A tryptophan on one of the target's helices marks one end of the binding site, its broad ring lying near a short loop. From there the site runs along a helix bearing both hydrophobic and charged side chains, and on to strands that carry tyrosines. The target is a bacterial DUF1822 domain-containing protein, and the binder is a 63-residue minibinder that meets it with two helices.

Target sequence: MKPKFATLEAWQRAEILMQPAFIRVIDNLRKQLDQSSWKGTYRDVPVWKDDTPEAVKATVTQLQEQLQTAPPDQAAEIQQTLSQLPSPHPGYELCLEQDDRQVTIDLWELCYKVCFNQQDDSQPVEVDLSLFDETGDVDWNRLDDKTKQLVEQIFATLPSGIE

Starting binder: SFEDRWKKWEKRFKDLYKSIKFAKKLRKNGSGGSTSDEFLKKLYKAFDELWEEGIALFKELFQ

Co-folded model of the target and the binder:
Amino acid sequence: MKPKFATLEAWQRAEILMQPAFIRVIDNLRKQLDQSSWKGTYRDVPVWKDDTPEAVKATVTQLQEQLQTAPPDQAAEIQQTLSQLPSPHPGYELCLEQDDRQVTIDLWELCYKVCFNQQDDSQPVEVDLSLFDETGDVDWNRLDDKTKQLVEQIFATLPSGIE
Amino acid sequence: SFEDRWKKWEKRFKDLYKSIKFAKKLRKNGSGGSTSDEFLKKLYKAFDELWEEGIALFKELFQ
């Protein structure tokens, strides 16, 4: 599955709605997990453009690993090389586990469902304008209410206690 | 506690979001010129750093 949310930097600087939605999603997921028997694990899932060659992905990944332990002179050289290569966008998955059952939640995809009136997974449709107040600022109460409803529905639909 | 740390982080996030929106309104109204552009860039840098702190807090839930 290819995330449609690979423009985190653009959203952070241009729209700002996706970042507030993300923190509401995290907070609500935490609260739901605390009340459930599901265990959550987190992992970073880099999002590459579709046409990125595997050799390029491997090279970038190896350089990023080397950067973590590189001395300052080598780190600067690695960073310069990385700046000339494609970089993946940050992606985040929460894997929910219960016994032998496993469900994966893409956090940015959930933020899209909060922020936009979804009609088709292949294209963003329109911003949910009800999330803004009369002055055009984010309505934090409505954002929190919608996020809570979506997260609660996810947990209500998890396979649990099926007889 | 995590709850206290998360609440403090959320407040910092909301305050910075307000500052960015205010700075964008100043830029759109033409006040400040290059000074408002530089201020907005500093706010975006601070936003990126604050965001990384929030992600790190989130990851602690699963460590």

Nothing here has been measured in an assay: structures and effects on binding are all model predictions. Each variant of the binder is built from and compared with the reference, the best design so far, which at first is the starting binder.

Replacing K with L at position 59 is predicted to weaken binding. The lysine, on the second helix, lies against target Y42 and forms a salt bridge with target D44. Leucine cannot pair with that charge, but the variant has no reliable modelled placement, so the cause is uncertain.

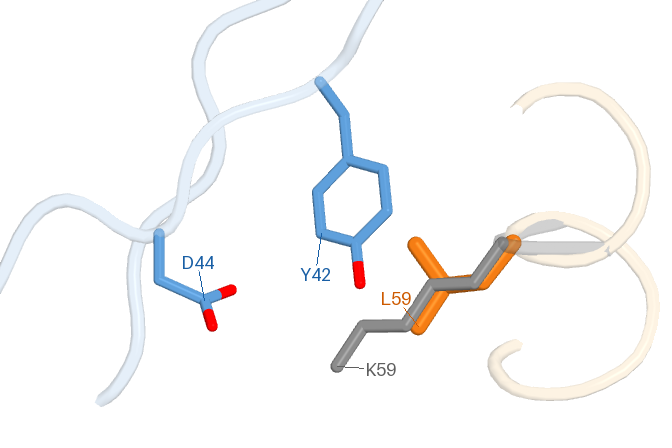
K to L at position 59, with the old side chain in gray, the new one in orange and target Y42 and D44 in blue. Here and below, any dashes link polar atoms that lie close in one sampled model; the text follows the consensus of the predictions, so the two can differ.

On the first helix, K to R at position 14 is computed to be favorable. Both side chains rest on target W140, and arginine's flat, charged end may suit the ring well enough to offset its closeness to the positive target R24. This variant becomes the reference.

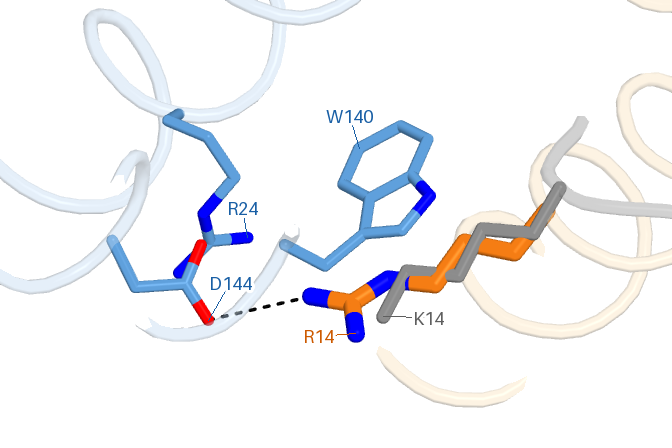
K to R at position 14, with target R24, W140 and D144.

I to M at position 55 is computed to be unfavorable. Methionine keeps the contacts with target F22 and Y92 and also reaches target I26, but binder F58 loses touch with target Y92. The longer chain may disturb its neighbor's packing, and the reference keeps isoleucine.

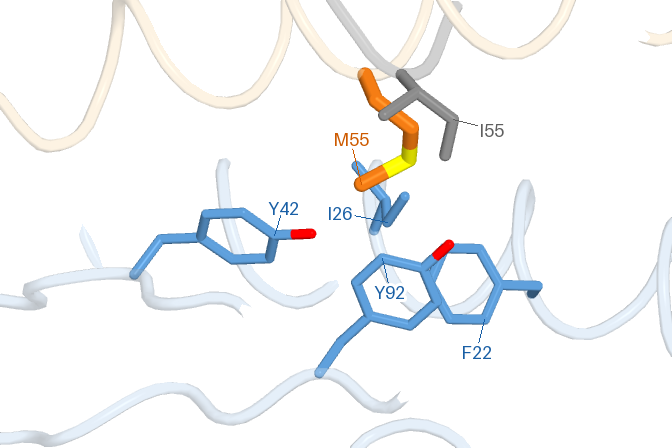
I to M at position 55, among target F22, I26, Y42 and Y92.

A variant combining E to D at position 3, K to N at position 21 and K to M at position 59 leaves predicted binding about the same and is not kept. Binder D3 preserves the salt bridge to target R30, while binder K25 takes over the one to target D137 from position 21. Binder M59 still touches target Y42 but cannot pair with target D44, so that bridge appears dispensable in this combination.

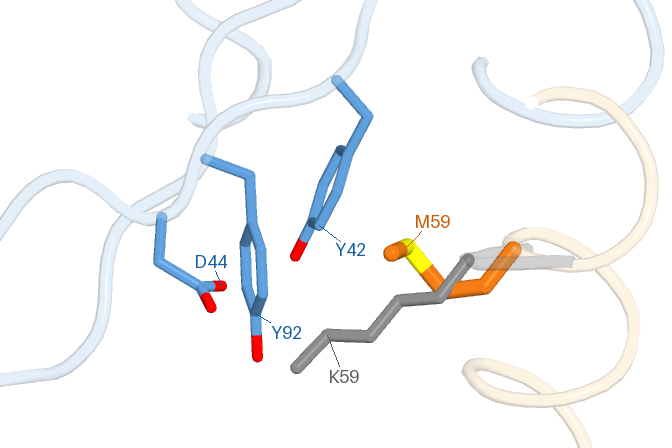
K to M at position 59, beside target Y42, D44 and Y92.

W to D at position 51 is predicted to weaken binding greatly. The tryptophan covers target Q19, F22, I23 and W108, whereas the variant cannot be placed with confidence. A small, charged side chain is probably a poor partner for this largely hydrophobic patch.

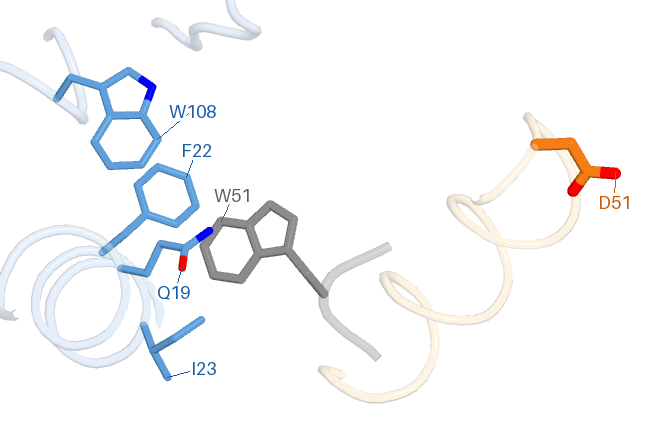
W to D at position 51, laid onto the earlier design's pose, with target Q19, F22, I23 and W108.

Together, E to K at position 10, W to S at position 51 and F to W at position 58 are computed to be unfavorable. Binder K10 pairs with target D27 instead of target R24 and sits near positive charges. Binder S51 only grazes target Q19, and binder W58 gains a hydrogen bond to the backbone of target I26 but leaves target Y42 and Y92. Lost aromatic packing is a plausible cause, though no replacement is isolated.

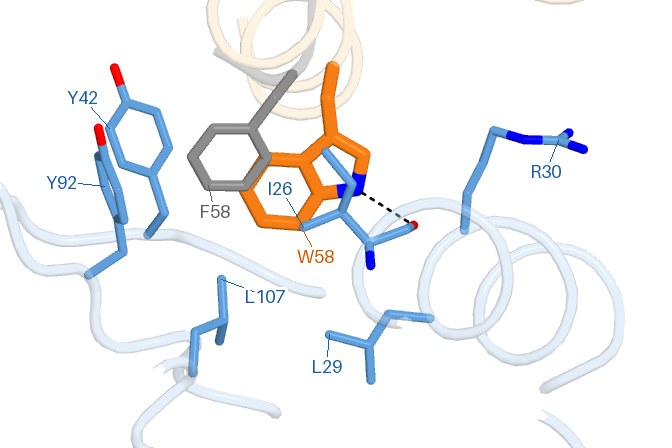
F to W at position 58, with target I26, R30, Y42, Y92 and L107.

With K to R at position 59, binding is predicted to weaken. Arginine retains both the packing against target Y42 and the salt bridge to target D44, and even adds a hydrogen bond to the tyrosine. The contacts do not explain the loss.

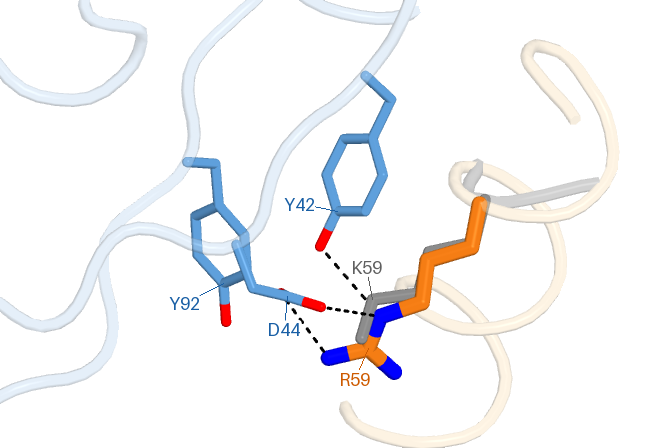
K to R at position 59, beside target Y42, D44 and Y92.

The combination of W to Y at position 6, F to Q at position 47 and K to Y at position 59 is computed to be strongly unfavorable. In the reference, binder W6 lies on target I26 and hydrogen-bonds to target D27, binder F47 meets target Q19, and binder K59 engages target Y42 and D44. No dependable arrangement emerges for the variant, so the loss cannot be apportioned.

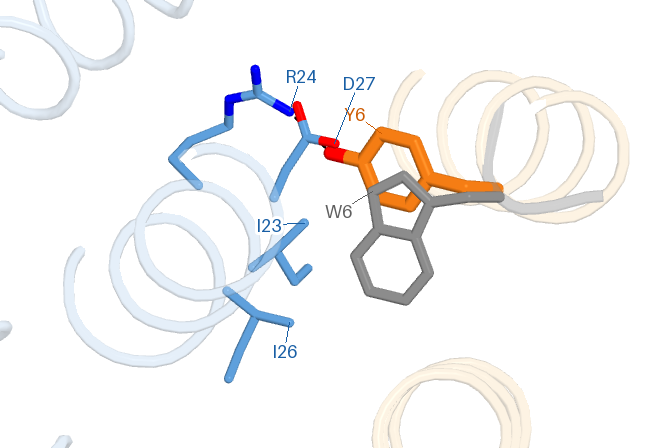
W to Y at position 6, with target I23, R24, I26 and D27.

F to K at position 47 is predicted to strengthen binding greatly. Where phenylalanine simply leans on target Q19, lysine hydrogen-bonds to it, suggesting that this spot beside an amide prefers a polar side chain. Elsewhere, binder W6 gains contact with target I23 and binder K21 hydrogen-bonds to target T135, while binder E3 loses its bridge to target R30 and binder F13 leaves target W140. The new reference carries R14 and K47.

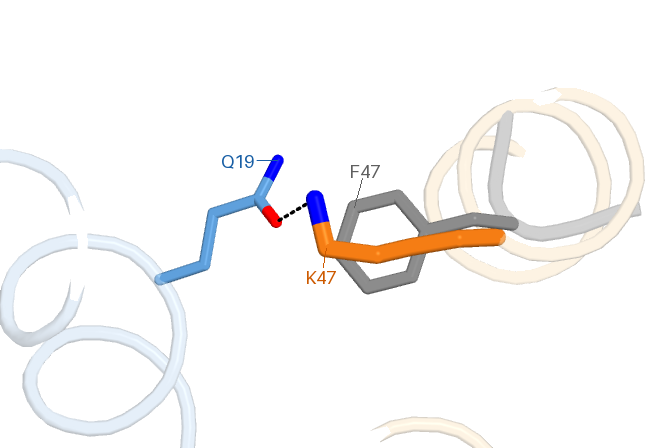
F to K at position 47, next to target Q19.

E to Q at position 10 is computed to be roughly neutral. Glutamine stays against target I23 and exchanges the salt bridge with target R24 for a hydrogen bond, so a full negative charge seems unnecessary here. The reference keeps glutamate.

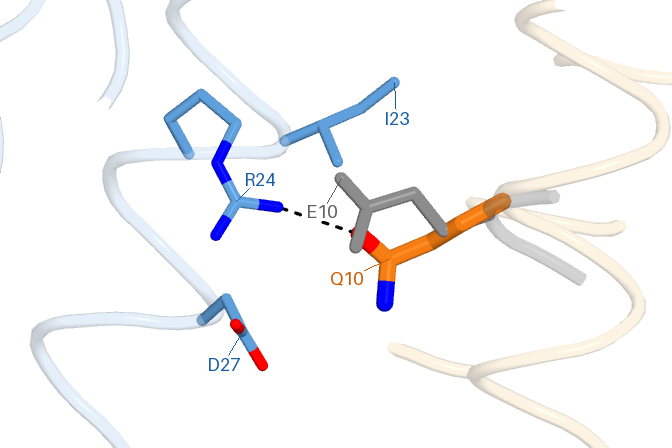
E to Q at position 10, with target I23, R24 and D27.

Making Y to A at position 17, I to M at position 55 and L to M at position 61 has little net effect on predicted binding. Alanine gives up the tyrosine's contacts with target I16 and P20, binder M55 keeps target F22 but not target Y92, and binder M61 adds target I26. Gains may offset losses, and none of these replacements is carried forward.

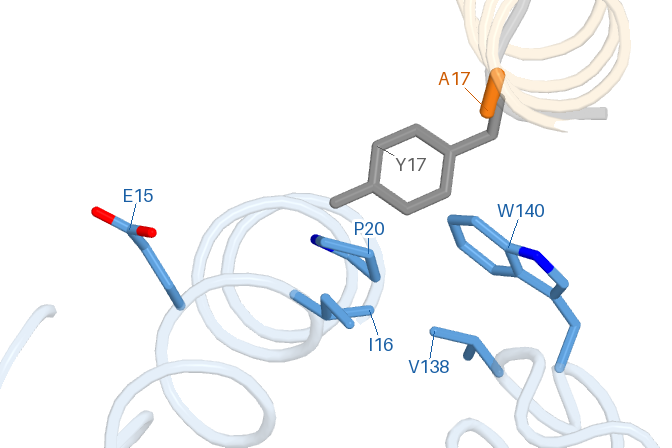
Y to A at position 17, with target I16, P20, V138 and W140.

F to M at position 62 is predicted to weaken binding. The ring sits among target L33, G40, T41, Y42 and L94, and the residue's backbone hydrogen-bonds to that of target Y42. Methionine lacks this bond and lies instead along target Y42, R43, D44 and Y92. The ring probably helps seat the end of the helix against the target's leucines.

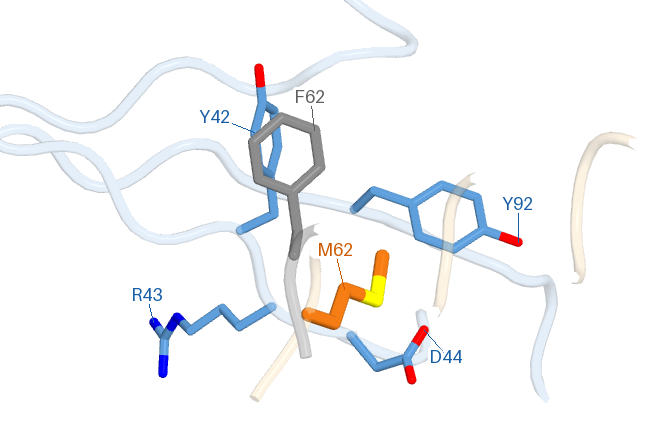
F to M at position 62, with the old binder laid onto the new pose beside target Y42, R43, D44 and Y92.

At the binder's C terminus, Q to A at position 63 is computed to make little difference. Either residue only brushes target T41 and Y42, so there seems little to lose by shortening the side chain. The reference stands.

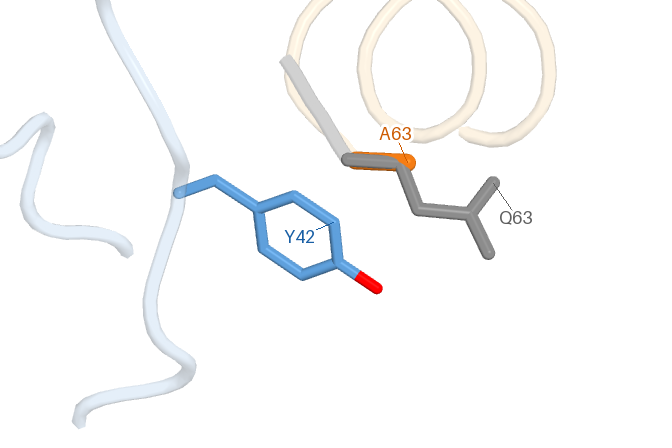
Q to A at position 63, near target Y42.

K to F at position 59 is computed to be highly unfavorable. The ring spreads over target Y42, R43, D44 and Y92 without a salt bridge, and binder F2, W6 and F58 each lose some packing. Since methionine is tolerated here in one combination, a bulky ring disturbing the fit may matter more than the missing charge alone.

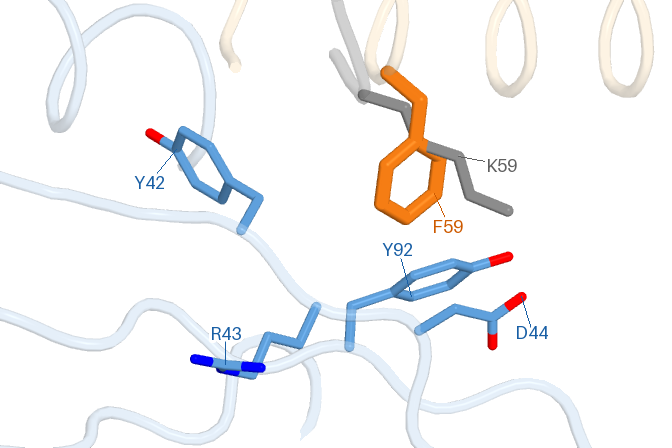
K to F at position 59, with target Y42, R43, D44 and Y92.

On its own, E to D at position 3 leaves predicted binding essentially unchanged and is not adopted. Glutamate hardly reaches target R30 in this reference, whereas aspartate forms a salt bridge with it but also approaches the negative target D27. Attraction and repulsion may cancel.

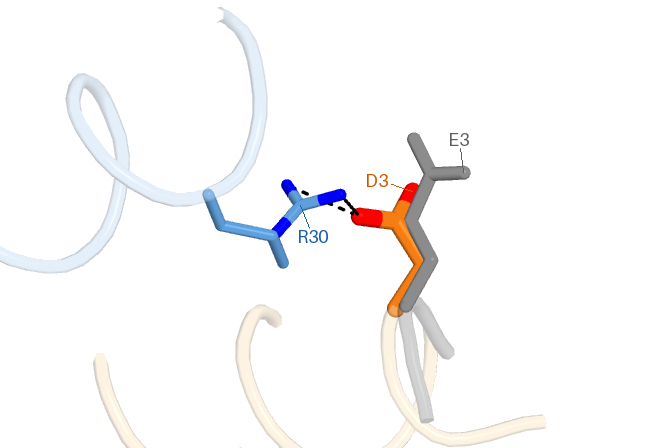
E to D at position 3, next to target R30.

K to H at position 7, F to Y at position 13 and K to Q at position 47 are jointly predicted to strengthen binding. Binder H7 touches and hydrogen-bonds to target D27, where lysine had no lasting contact. Binder Y13 adds a hydrogen bond to target Q19 and extends its packing to target P20 and W140, while binder Q47 only skims target Q19. The new interactions may outweigh the hydrogen bond lost at position 47, though their separate shares are unknown. All three replacements enter the reference.

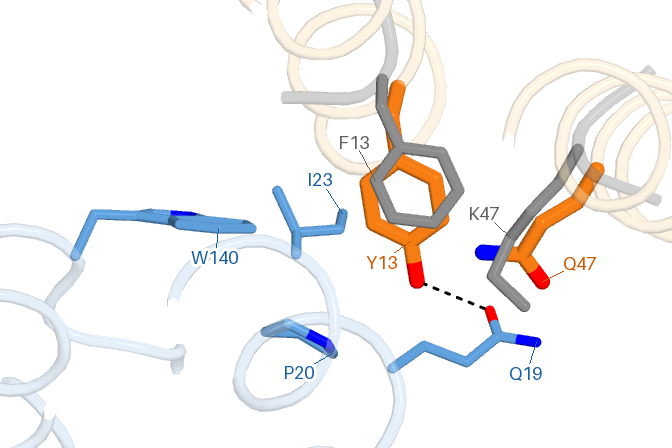
F to Y at position 13 and K to Q at position 47, with target Q19, P20, I23 and W140.

A variant with E to D at position 3, K to R at position 59 and L to M at position 61 is computed to be unfavorable. Binder D3 pairs with target R30 and binder M61 reaches target I26, but binder R59 loses target Y92, and binder W6, H7 and E10 each shed some contact. The outcome agrees with that of arginine alone at position 59, without proving it responsible.

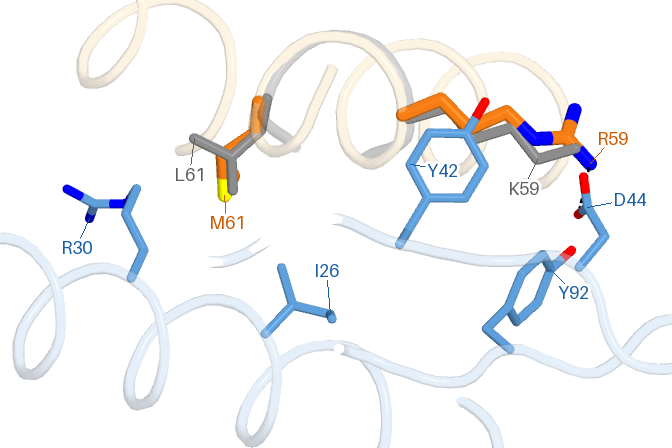
K to R at position 59 and L to M at position 61, with target I26, R30, Y42, D44 and Y92.

When E to G at position 10, R to Y at position 14 and L to F at position 61 are combined, binding is predicted to weaken sharply. Glycine forfeits the salt bridge to target R24 and may destabilize the helix. Binder Y14 meets target I16 and V138 instead of target W140, and binder F61 lies against target R30. Binder H7 also leaves target D27 and binder Y13 leaves target W140, suggesting a wider disturbance of the first helix.

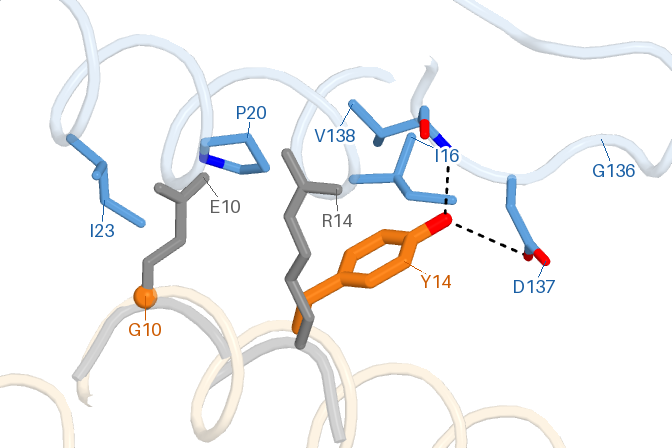
R to Y at position 14 and E to G at position 10, with the old binder laid onto the new pose beside target I16, P20, I23 and V138.

F to I at position 58 is computed to be strongly unfavorable. Isoleucine retains target F22, I26 and Y42 but misses target Y92 and L107, and binder H7 loses its hold on target D27. Hydrophobic character alone appears insufficient in a pocket that fits the shape of a phenyl ring.

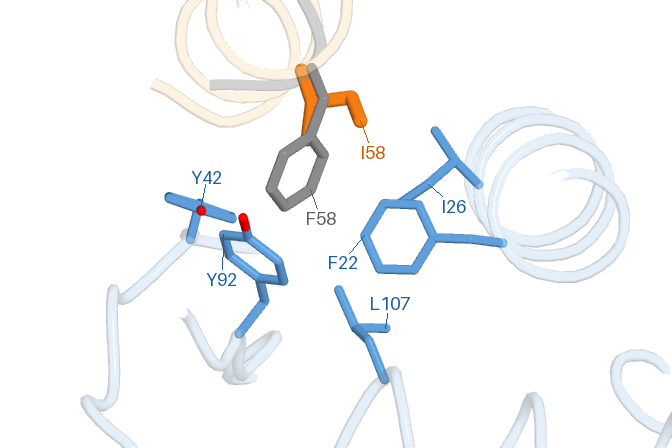
F to I at position 58, among target F22, I26, Y42, Y92 and L107.

The best design overall carries H7, Y13, R14 and Q47. Its interface is modelled with confidence, and it is predicted to bind far more strongly than the starting binder.

Final binder: SFEDRWHKWEKRYRDLYKSIKFAKKLRKNGSGGSTSDEFLKKLYKAQDELWEEGIALFKELFQ

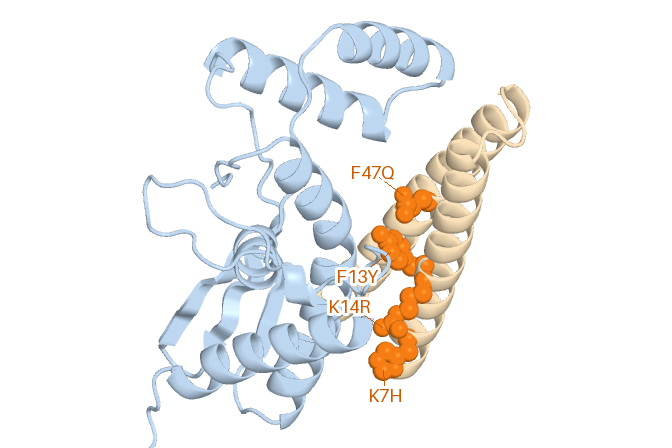
The final complex, with the target in pale blue, the binder in pale orange and the side chains that differ from the start as orange spheres.

For this target, the predictions favor a second helix with closely fitted hydrophobic side chains: W51 over target F22 and W108, I55 against target F22 and Y92, F58 reaching target Y92 and L107, and F62 against target L33 and L94. Beside target Y42 and D44, they prefer lysine at binder position 59 to leucine, arginine or phenylalanine. Near target Q19, they prefer a polar residue at binder position 47 to phenylalanine.

On the first helix, where binder W6 lies across target I23, I26 and D27, the predictions favor R14 against target W140 and, as a set with Q47, the hydrogen-bonding rings H7 and Y13 facing target D27 and Q19. Binder positions 3, 10 and 63 accept modest replacements with little computed effect. The changes to avoid, by these predictions, are a small acidic residue at position 51, aliphatic chains in place of the rings at positions 58 and 62, and a bulky ring at position 59.